The surface this binder covers on its target, an OmpA family protein from the bacterium Spirosoma, is built from helices, strand edges and loops. Exposed aromatic and nonpolar side chains sit there among many charged ones, both acidic and basic. The binder is a nanobody, which meets that surface mainly with its three CDR loops, helped by some framework residues. Every structure and every effect on binding given here is computed, not measured.

Target sequence: MLIAPKGEPTQLKSIRFAQSKPELLPESQAELDQLLAFMNGNPKAEIELAGHTDNQGNFEENVQLSRLRVEAVKEYLVRNGIAASRVTAKGYGPSRPIASNNHEETRRLNRRVEFTVTKE

Starting binder sequence: QVQLVESGGGSVQAGGSLRLSCVASGDIGNIYLMGWFRQAPGKEREGVAALFDDAEYTYYADSVKGRFTVSLDNAKNTVYLQMNSLKPEDTALYYCAALVDISPTGGHDDFYSYWGQGTQVTVSA

The two are predicted to dock like this:
């Protein structure tokens, strides 16, 4: 069960993508369904999905990849009945790190998807 | 459609300063990223500095941190790049770019990004 205070990012820790691609992997299904249940249980809620990368590679490509990844999550929600106007998908690439990019053990934490409730 | 018009390029001696401007017009309400990219002769285009969510977050390439400042004037829909302590290595064609927060109609792999024509910055030793 997802608990998401308004205005604070909530990580979707089990959503996974194919390496360097926006394609959702099957192990993402349970958390996608939890997000869907959250949206259905809170019918006035609007969210921003935010995609993030570590700092490896080209900045422009990382912004685009992170955006396409969260658009895939939005697409899942919309196909399952969530109005598109309730979901904004943005890619931030490496611009919002939560851990040091200098070591793989911390850098991997920056490779993440979050959602934030923007209206309720 | 979004139109981006850069200005402020020119020639300057090393150690000098320039301020680039990028005015956005058209369907600008959905822009969530505006940023500066550059391409030197024989090099790949690289990101220099960017603003996200009306400047709530900023990005700077390591090569420009502490010397360049990106900023936004919302009233004029203008993004600035203040370039201080310029070095010959900063010589490049500088582009403004924008990314919108809505998916295009049609196929899901369509993607909007908008680019200006570029403004030349030349830094002499």
């Amino acid at each position: 069960m997802l608990i998401a205070p308004k205005g604070e990012p909530t990580q979707l820790k089990s959503i996974r993508f194919a390496q360097s691609k926006p394609e959702l992997l099957p192990e993402s299904q349970a958390e996608l369904d939890q997000l869907l249940a959250f949206m259905n249980g809170n019918p006035k809620a609007e969210i921003e999905l935010a995609g993030h990368t570590d700092n490896q590679g080209n900045f422009e490509e990382n912004v685009q990849l992170s955006r396409l990844r969260v658009e895939a999550v939005k697409e899942y929600l919309v196909r399952n009945g969530i109005a598109a106007s309730r979901v904004t998908a943005k890619g931030y690439g490496p611009s919002r790190p939560i851990a040091s990019n200098n070591h793989e053990e911390t850098r991997r934490l920056n490779r993440r998807v979050e959602f934030t409730v923007t209206k309720e | 459609q979004v139109q981006l018009v850069e200005s402020g390029g020119g020639s300057v001696q090393a150690g000098g300063s320039l301020r680039l401007s990028c005015v956005a017009s058209g369907d600008i309400g959905n822009i969530y990223l505006m940023g500066w990219f550059r391409q030197a002769p024989g090099k790949e285009r690289e990101g220099v500095a960017a603003l996200f969510d009306d400047a709530e977050y900023t990005y700077y390439a390591d090569s420009v941190k502490g010397r360049f400042t990106v900023s936004l004037d919302n009233a004029k829909n203008t993004v600035y790049l203040q370039m201080n302590s310029l070095k010959p290595e900063d010589t490049a064609l500088y582009y403004c770019a924008a990314l919108v927060d809505i998916s295009p109609t049609g196929g899901h792999d369509d993607f909007y990004s908008y680019w200006g024509q570029g403004t030349q910055v030349t830094v002499s030793a």

Numbering runs sequentially along each chain as shown. Each step makes two changes to the current lead, the best design so far, and a variant replaces the lead only if it is predicted to be better.

## Step 1: binder positions 59 and 112

Problem. Take tyrosine 59 to alanine and tyrosine 112 to arginine. In CDR2, Tyr59 packs against target Phe59; Tyr112, in CDR3, has no steady contact with the target. Should this variant be considered a downgrade from the current lead?

Solution. Yes, a large downgrade, by prediction. The model cannot place the variant reliably, so its contacts can't be read. Alanine probably leaves target Phe59 without an aromatic partner, though the arginine may share the blame. The starting design stays in the lead.

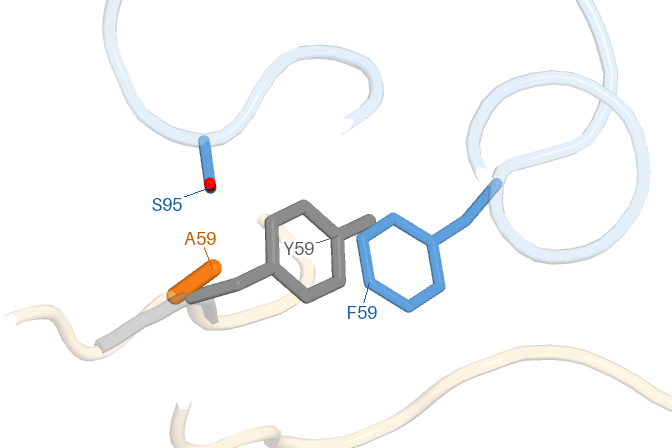
Tyrosine 59 to alanine near target Phe59 and Ser95, laid onto the earlier design's pose; old side chain gray, new one orange, target residues blue. These views use one predicted model apiece and draw its polar contacts as dashes; the text goes by what most predictions agree on, which may be fewer bonds.

## Step 2: binder positions 57 and 59

Problem. Both changes fall in CDR2: tyrosine 57 to phenylalanine and tyrosine 59 to serine. Tyr57 packs on target Arg96, and Tyr59 on target Phe59. Would you expect the pair to help this binder engage the target?

Solution. No, it should hinder engagement badly, and the lead is unchanged. No trustworthy pose emerges. Serine is small and polar, a poor match for target Phe59, which is the likelier problem; the phenylalanine at 57 at least keeps a ring. The two effects remain unseparated.

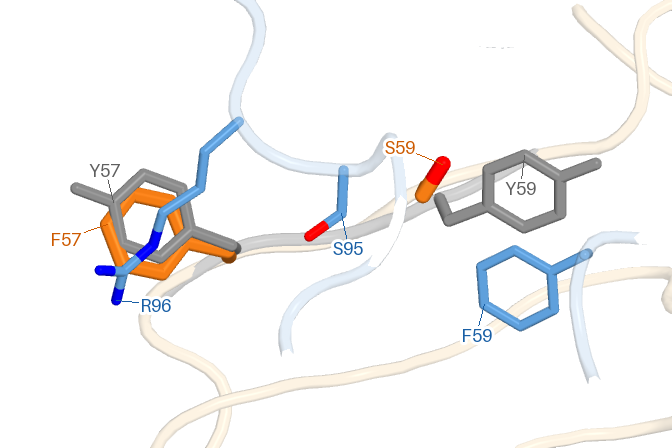
Tyrosine 59 to serine and tyrosine 57 to phenylalanine near target Phe59, Ser95 and Arg96, laid onto the earlier design's pose.

## Step 3: binder positions 53 and 112

Problem. Rate aspartate 53 to phenylalanine, made together with tyrosine 112 to arginine. Asp53, in CDR2, forms a salt bridge with target Lys90 and both hydrogen-bonds to and packs on target Tyr92, but lies close to the like-charged target Glu48. Tyr112 still lacks a steady contact.

Solution. Harmful, most likely, so the lead holds. The variant's contacts are too uncertain to describe. Phenylalanine escapes the repulsion from Glu48 but carries no charge to pair with Lys90, which plausibly costs more.

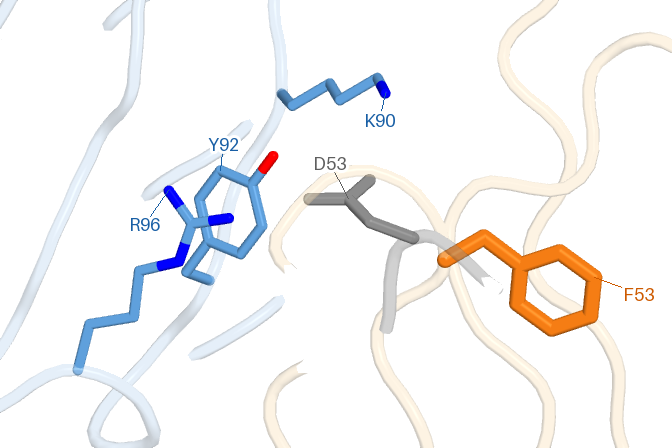
Aspartate 53 to phenylalanine near target Lys90, Tyr92 and Arg96, laid onto the earlier design's pose.

## Step 4: binder positions 57 and 99

Problem. Now tyrosine 57 goes to tryptophan and leucine 99 to glutamine. Tyr57 packs on target Arg96; Leu99, in CDR3, makes only slight contact with target Val63. Could these changes weaken the interaction?

Solution. Yes, the prediction is that they weaken it, and the lead stays put. The modelled pose is not dependable. One plausible cost is at position 99, where polar glutamine suits nonpolar Val63 less well than leucine does.

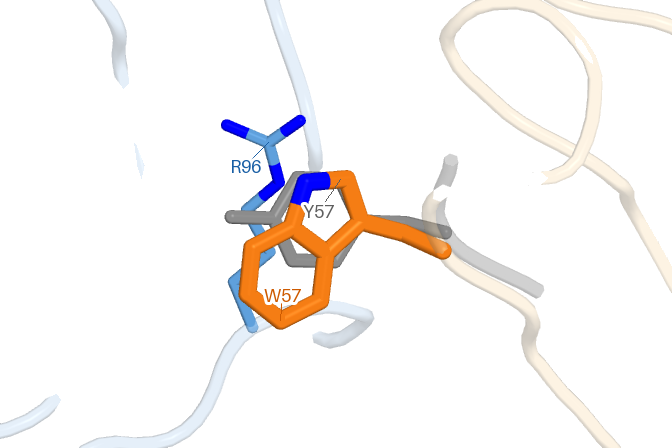
Tyrosine 57 to tryptophan near target Arg96.

## Step 5: binder positions 52 and 57

Problem. Phenylalanine 52 to leucine is joined by tyrosine 57 to asparagine. Phe52, in CDR2, packs on target Phe59, Tyr92 and Ser95, while Tyr57 packs on target Arg96. Is the variant expected to keep, gain or lose binding?

Solution. Likely to lose much of it; the lead is retained. Without a reliable pose, the new contacts are unknown. Two rings are gone at once, but the old contacts alone do not explain so large a drop.

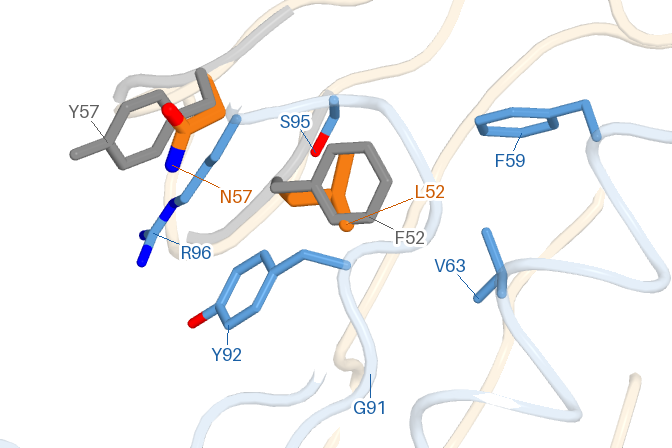
Phenylalanine 52 to leucine and tyrosine 57 to asparagine near target Phe59, Val63, Gly91, Tyr92, Ser95 and Arg96, laid onto the earlier design's pose.

## Step 6: binder positions 32 and 59

Problem. Consider tyrosine 32 to valine with tyrosine 59 to histidine. Tyr32, in CDR1, packs on target Lys90 and hydrogen-bonds to the backbone of target Gly91. Tyr59 packs on target Phe59. Is this a downgrade from the current lead?

Solution. Yes, a steep one by prediction, and the lead survives. The model settles on no clear placement. Valine's side chain cannot form hydrogen bonds, so the link to Gly91 is presumably lost; histidine, more polar than tyrosine, may also suit target Phe59 less.

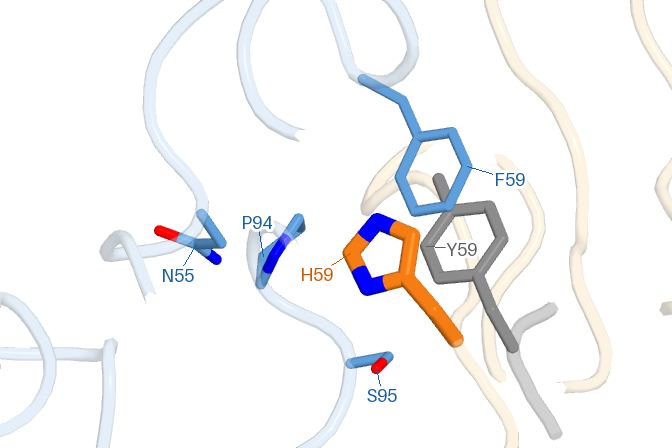
Tyrosine 59 to histidine near target Asn55, Phe59, Pro94 and Ser95.

## Step 7: binder positions 52 and 111

Problem. Phenylalanine 52 becomes methionine and phenylalanine 111 becomes valine. Phe52 packs on target Phe59, Tyr92 and Ser95; Phe111, in CDR3, packs on target Gln64 and Arg67. Would you expect this to help the binder engage the target?

Solution. No, it should hinder engagement severely, so the lead remains. Again the pose is too doubtful to yield contacts. Valine is much smaller than phenylalanine and probably covers less of Gln64 and Arg67, but the methionine could matter as much.

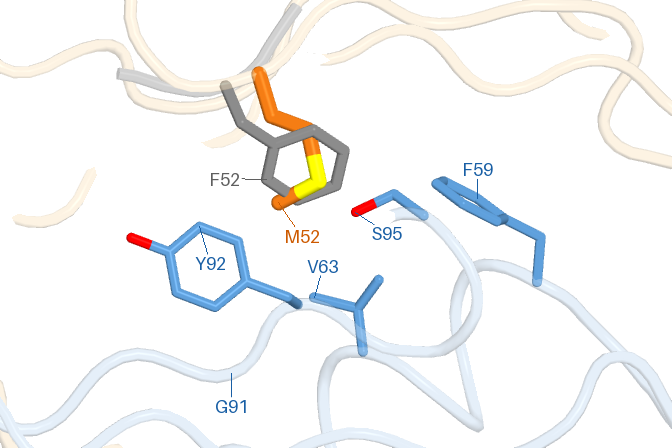
Phenylalanine 52 to methionine near target Phe59, Val63, Gly91, Tyr92 and Ser95.

## Step 8: binder positions 110 and 113

Problem. Rate aspartate 110 to lysine plus serine 113 to isoleucine. Both residues lie in CDR3, and neither has a steady contact with the target.

Solution. Beneficial, most likely: this variant is predicted to be better and becomes the current lead. Lys110 grazes target Gln64 and Arg67, and Ile113 packs on target Glu60. Phe52 trades target Phe59 for Val63, while Phe111 adds Val63 and a hydrogen bond from its backbone to Gln64. Ser103's hydrogen bond to Glu71 and Trp115's packing on Glu60 disappear. Isoleucine's added bulk may help, but the pair shares the credit.

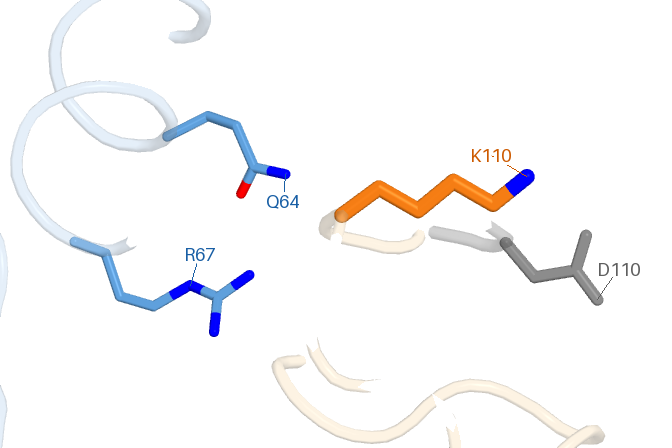
Aspartate 110 to lysine near target Gln64 and Arg67, with the old binder laid onto the new pose.

## Step 9: binder positions 32 and 113

Problem. From the new lead, change tyrosine 32 to phenylalanine and isoleucine 113 to proline. Tyr32 now packs on target Val63 and Arg67 and keeps its hydrogen bond to the backbone of Gly91; Ile113 packs on target Glu60. Could this weaken the interaction?

Solution. Yes, it likely weakens it greatly, and the lead from step 8 stands. No firm pose is available. Phenylalanine keeps the ring but lacks the hydroxyl, so the bond to Gly91 probably goes. Proline's part cannot be told apart.

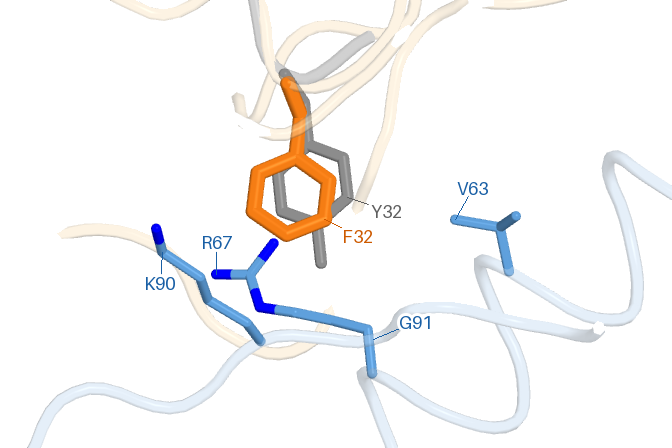
Tyrosine 32 to phenylalanine near target Val63, Arg67, Lys90 and Gly91.

## Step 10: binder positions 57 and 99

Problem. Tyrosine 57 to threonine accompanies leucine 99 to phenylalanine. Tyr57 packs on target Tyr92 and Arg96 and hydrogen-bonds to Arg96; Leu99 lightly touches target Glu60 and Val63. Should binding be kept, gained or lost?

Solution. Likely gained, by a large margin, and this variant takes the lead. Thr57 still packs on Tyr92 and hydrogen-bonds to Arg96; Phe99 packs on Glu60. Elsewhere, Tyr32 packs on Lys90, Asp54 forms a salt bridge with Arg96, and Asp62 hydrogen-bonds to Asn55, while Ile113 leaves Glu60. Threonine, though smaller, retains a hydroxyl, which may be why the Arg96 bond persists.

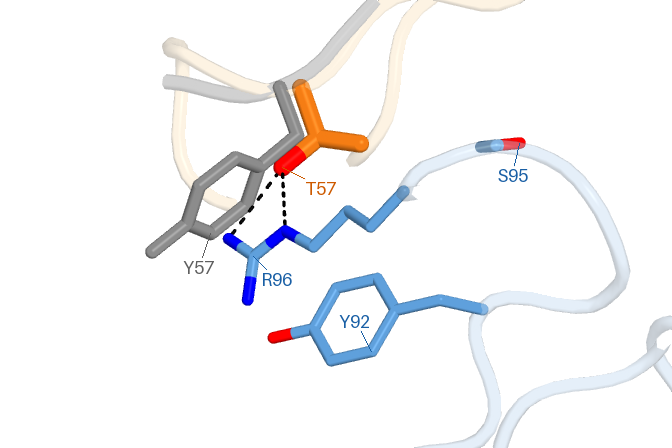
Tyrosine 57 to threonine near target Tyr92, Ser95 and Arg96.

## Step 11: binder positions 32 and 109

Problem. Tyrosine 32 goes to glutamate and aspartate 109, in CDR3, to serine. Tyr32 packs on target Arg67 and Lys90 and hydrogen-bonds to the backbone of Gly91; Asp109 hydrogen-bonds to Arg67 through its own backbone. Is this a downgrade?

Solution. Yes, a downgrade by prediction, and step 10's design keeps the lead. Glu32 gains a salt bridge with Arg67, and Ser109 hydrogen-bonds to Arg67 and Glu71. Yet Leu33 loses Val63, and Asp62 loses Asn55. The new charge pair apparently does not repay the lost ring and the Gly91 bond.

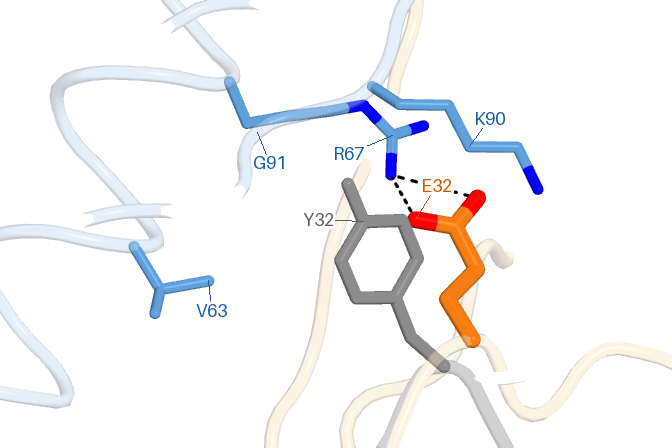
Tyrosine 32 to glutamate near target Val63, Arg67, Lys90 and Gly91.

## Step 12: binder positions 52 and 107

Problem. Make phenylalanine 52 a serine and glycine 107, in CDR3, a tryptophan. Phe52 packs on target Val63, Tyr92 and Ser95; Gly107 just reaches Arg67, Leu68 and Glu71. Would you expect this to help engagement?

Solution. Yes, it should help, and the variant becomes the lead. The binder shifts on the target. Ser52 keeps only Tyr92, while Trp107 packs on Val78 and Arg79. Tyr32 now packs on Gly91 and Tyr92 but leaves Arg67. Tryptophan's broad ring system plausibly offsets the contacts lost at 52, though the changes were not tested apart.

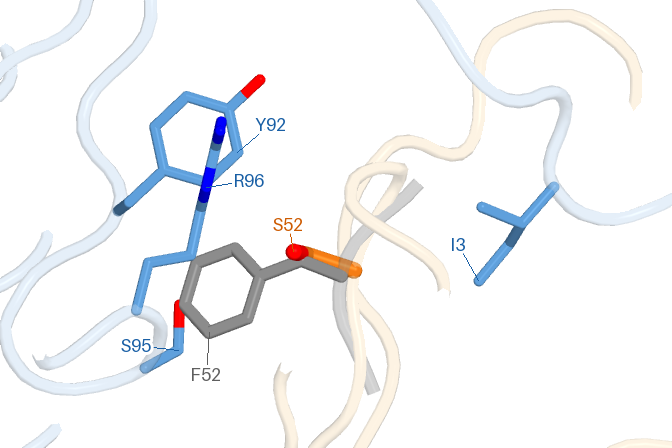
Phenylalanine 52 to serine near target Ile3, Tyr92, Ser95 and Arg96, with the old binder laid onto the new pose.

## Step 13: binder positions 52 and 111

Problem. Rate serine 52 to aspartate with phenylalanine 111 to methionine. Ser52 packs on target Tyr92, and Phe111 on target Val63 and Arg67.

Solution. Harmful, most likely, and strongly so; the lead is kept. Asp52 does form a salt bridge with Arg96, and Met111 holds both old contacts. However, Asp53 loses its hydrogen bond to and packing on Tyr92. A further acid beside Asp53 and Asp54 may be unfavorable, but the contacts do not account for the size of the loss.

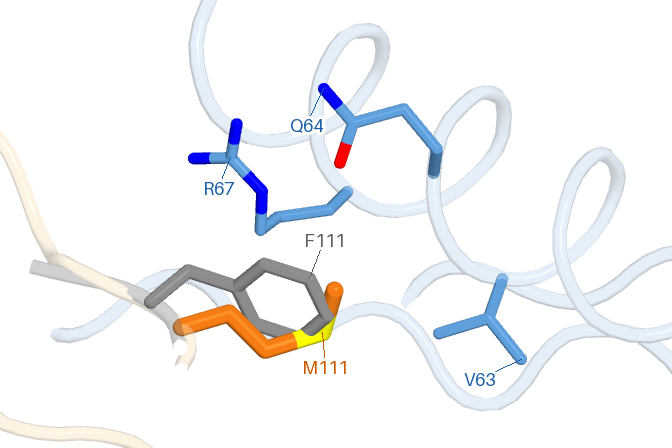
Phenylalanine 111 to methionine near target Val63, Gln64 and Arg67.

## Step 14: binder positions 59 and 108

Problem. Tyrosine 59 to phenylalanine comes with histidine 108 to tyrosine. Tyr59 packs on target Phe59, Pro94 and Ser95; His108, in CDR3, hydrogen-bonds to and packs on target Glu71. Could this weaken the interaction?

Solution. Unlikely; predicted binding stays similar, and the lead is not replaced. Phe59 of the binder keeps all three contacts, whereas Tyr108 only brushes Glu71. The ring at 59 seems to matter more than its hydroxyl.

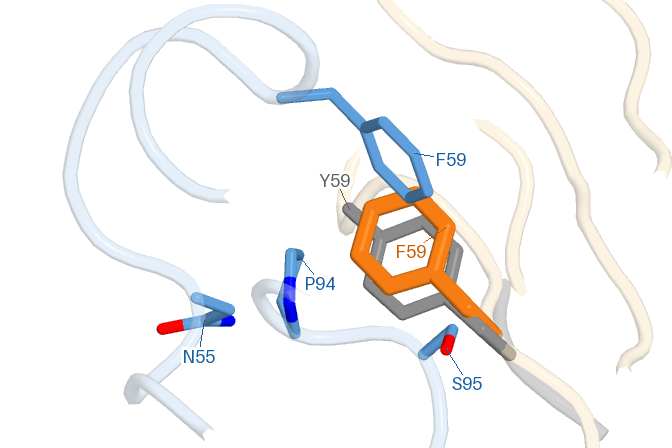
Tyrosine 59 to phenylalanine near target Asn55, Phe59, Pro94 and Ser95.

## Step 15: binder positions 32 and 58

Problem. Tyrosine 32 to glutamine is paired with threonine 58 to histidine. Tyr32 packs on target Lys90, Gly91 and Tyr92 and hydrogen-bonds to Gly91's backbone; Thr58, in CDR2, slightly touches target Ser95. Will binding be kept, gained or lost?

Solution. Likely lost, to a large degree, so the lead stands. Gln32 keeps the Gly91 hydrogen bond but none of the packing; His58 lightly meets Ser95 and Pro97. Asp101 also leaves Lys90, and Trp107 leaves Arg79. The hydrogen bond without the aromatic ring is probably not enough.

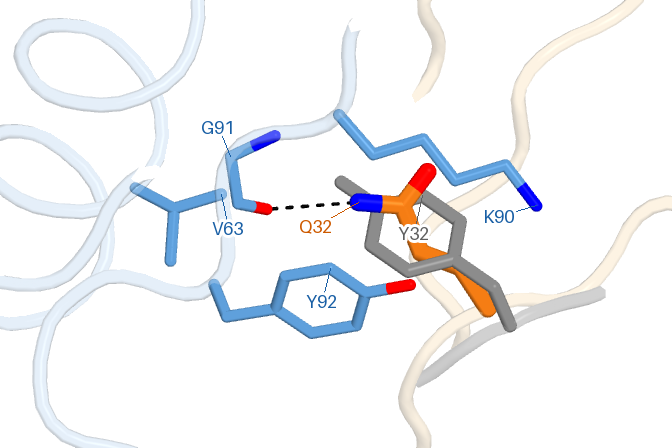
Tyrosine 32 to glutamine near target Val63, Lys90, Gly91 and Tyr92.

## Step 16: binder positions 31 and 101

Problem. Change isoleucine 31 to valine and aspartate 101 to alanine. Ile31, in CDR1, lightly touches target Leu2 and Ile3; Asp101, in CDR3, packs on target Lys90. Is this a downgrade?

Solution. No, essentially a lateral move by prediction, and the lead is unchanged. Val31 packs on Leu2, and Ala101 still packs on Lys90. Ser103 gains hydrogen bonds to the backbones of Ala84 and Val87, while Phe99 loses target Phe59. Valine is as nonpolar as isoleucine, and Asp101 had no modelled salt bridge to lose.

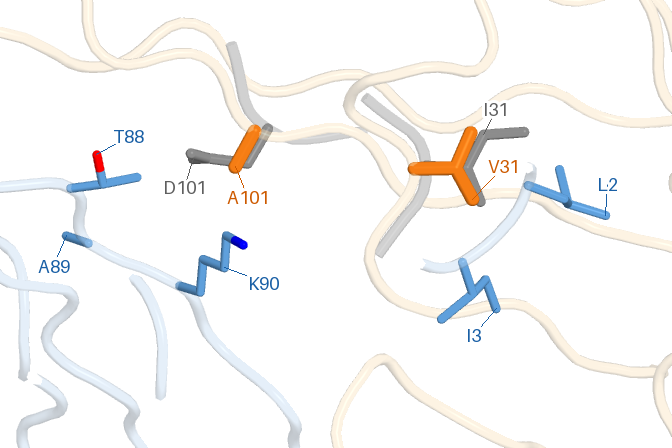
Aspartate 101 to alanine and isoleucine 31 to valine near target Leu2, Ile3, Thr88, Ala89 and Lys90.

## Step 17: binder positions 58 and 103

Problem. Threonine 58 becomes methionine and serine 103, in CDR3, becomes threonine. Each old residue makes only light contact, Thr58 with target Ser95 and Ser103 with target Thr88. Would you expect a gain in engagement?

Solution. No, engagement seems unaffected in the model, and the lead carries on. Met58 touches Ser95 as lightly as before. Thr103 packs on and hydrogen-bonds to Thr88, yet the contacts do not show why this brings no advantage.

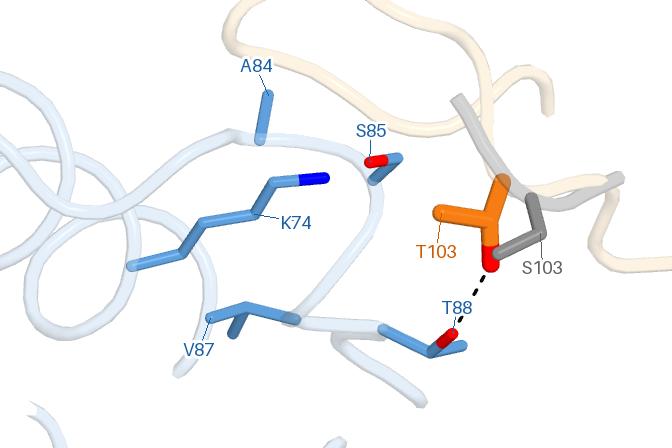
Serine 103 to threonine near target Lys74, Ala84, Ser85, Val87 and Thr88.

## Step 18: binder positions 59 and 107

Problem. Rate tyrosine 59 to asparagine combined with tryptophan 107 to aspartate. Tyr59 packs on target Phe59, Pro94 and Ser95; Trp107 packs on target Val78 and Arg79.

Solution. Harmful, most likely, and by a wide margin. The variant has no pose worth reading. Two large aromatic side chains give way to small polar or charged ones, which probably strips away much of the packing. The lead from step 12 is therefore the best design overall.

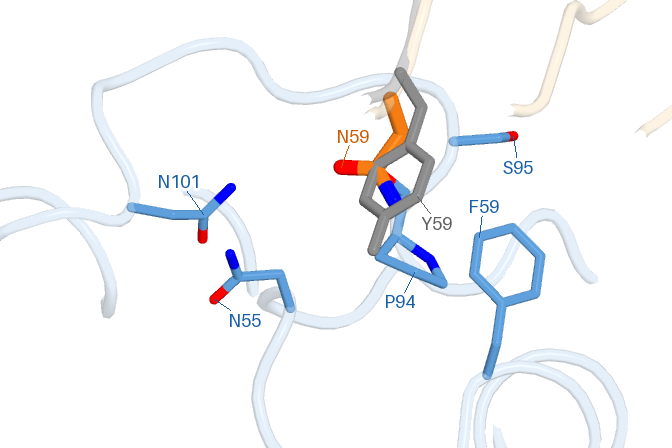
Tyrosine 59 to asparagine near target Asn55, Phe59, Pro94, Ser95 and Asn101.

## What this target wants from a binder

The best design carries six changes from the start, Ser52, Thr57, Phe99, Trp107, Lys110 and Ile113, and is predicted to bind far better.

Final binder sequence: QVQLVESGGGSVQAGGSLRLSCVASGDIGNIYLMGWFRQAPGKEREGVAALSDDAETTYYADSVKGRFTVSLDNAKNTVYLQMNSLKPEDTALYYCAAFVDISPTGWHDKFYIYWGQGTQVTVSA

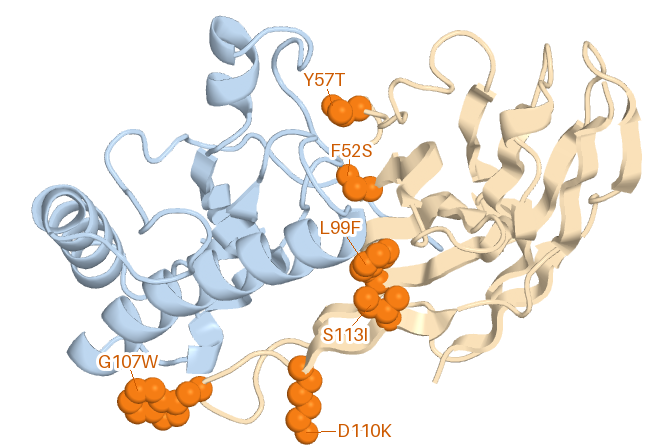
The whole final complex, target pale blue and binder pale orange, with the side chains that differ from the start as orange spheres.

Because changes came in pairs, these lessons are tentative. The predictions favor an aromatic, largely nonpolar ring at binder position 59, against target Phe59 and Pro94: phenylalanine holds level, while alanine, serine, histidine and asparagine all appear in losing pairs. Position 32 favors tyrosine itself, whose ring packs by Lys90 and whose side chain bonds to Gly91's backbone; valine, phenylalanine, glutamate and glutamine all accompany losses.

Acids at 53 and 54 suit the basic patch of Lys6, Lys90 and Arg96, but a third at 52 accompanies a large loss. Small, hydroxyl-bearing residues serve at 52 and 57. Large nonpolar or aromatic side chains are favored at 99, 107 and 111, toward Val63, Val78 and the neighboring arginines. Positions 31, 101, 103 and 108 tolerate the modest changes tried. The predictions advise against polar replacements for the key rings, proline at 113 and arginine at 112, though none of these was tested alone.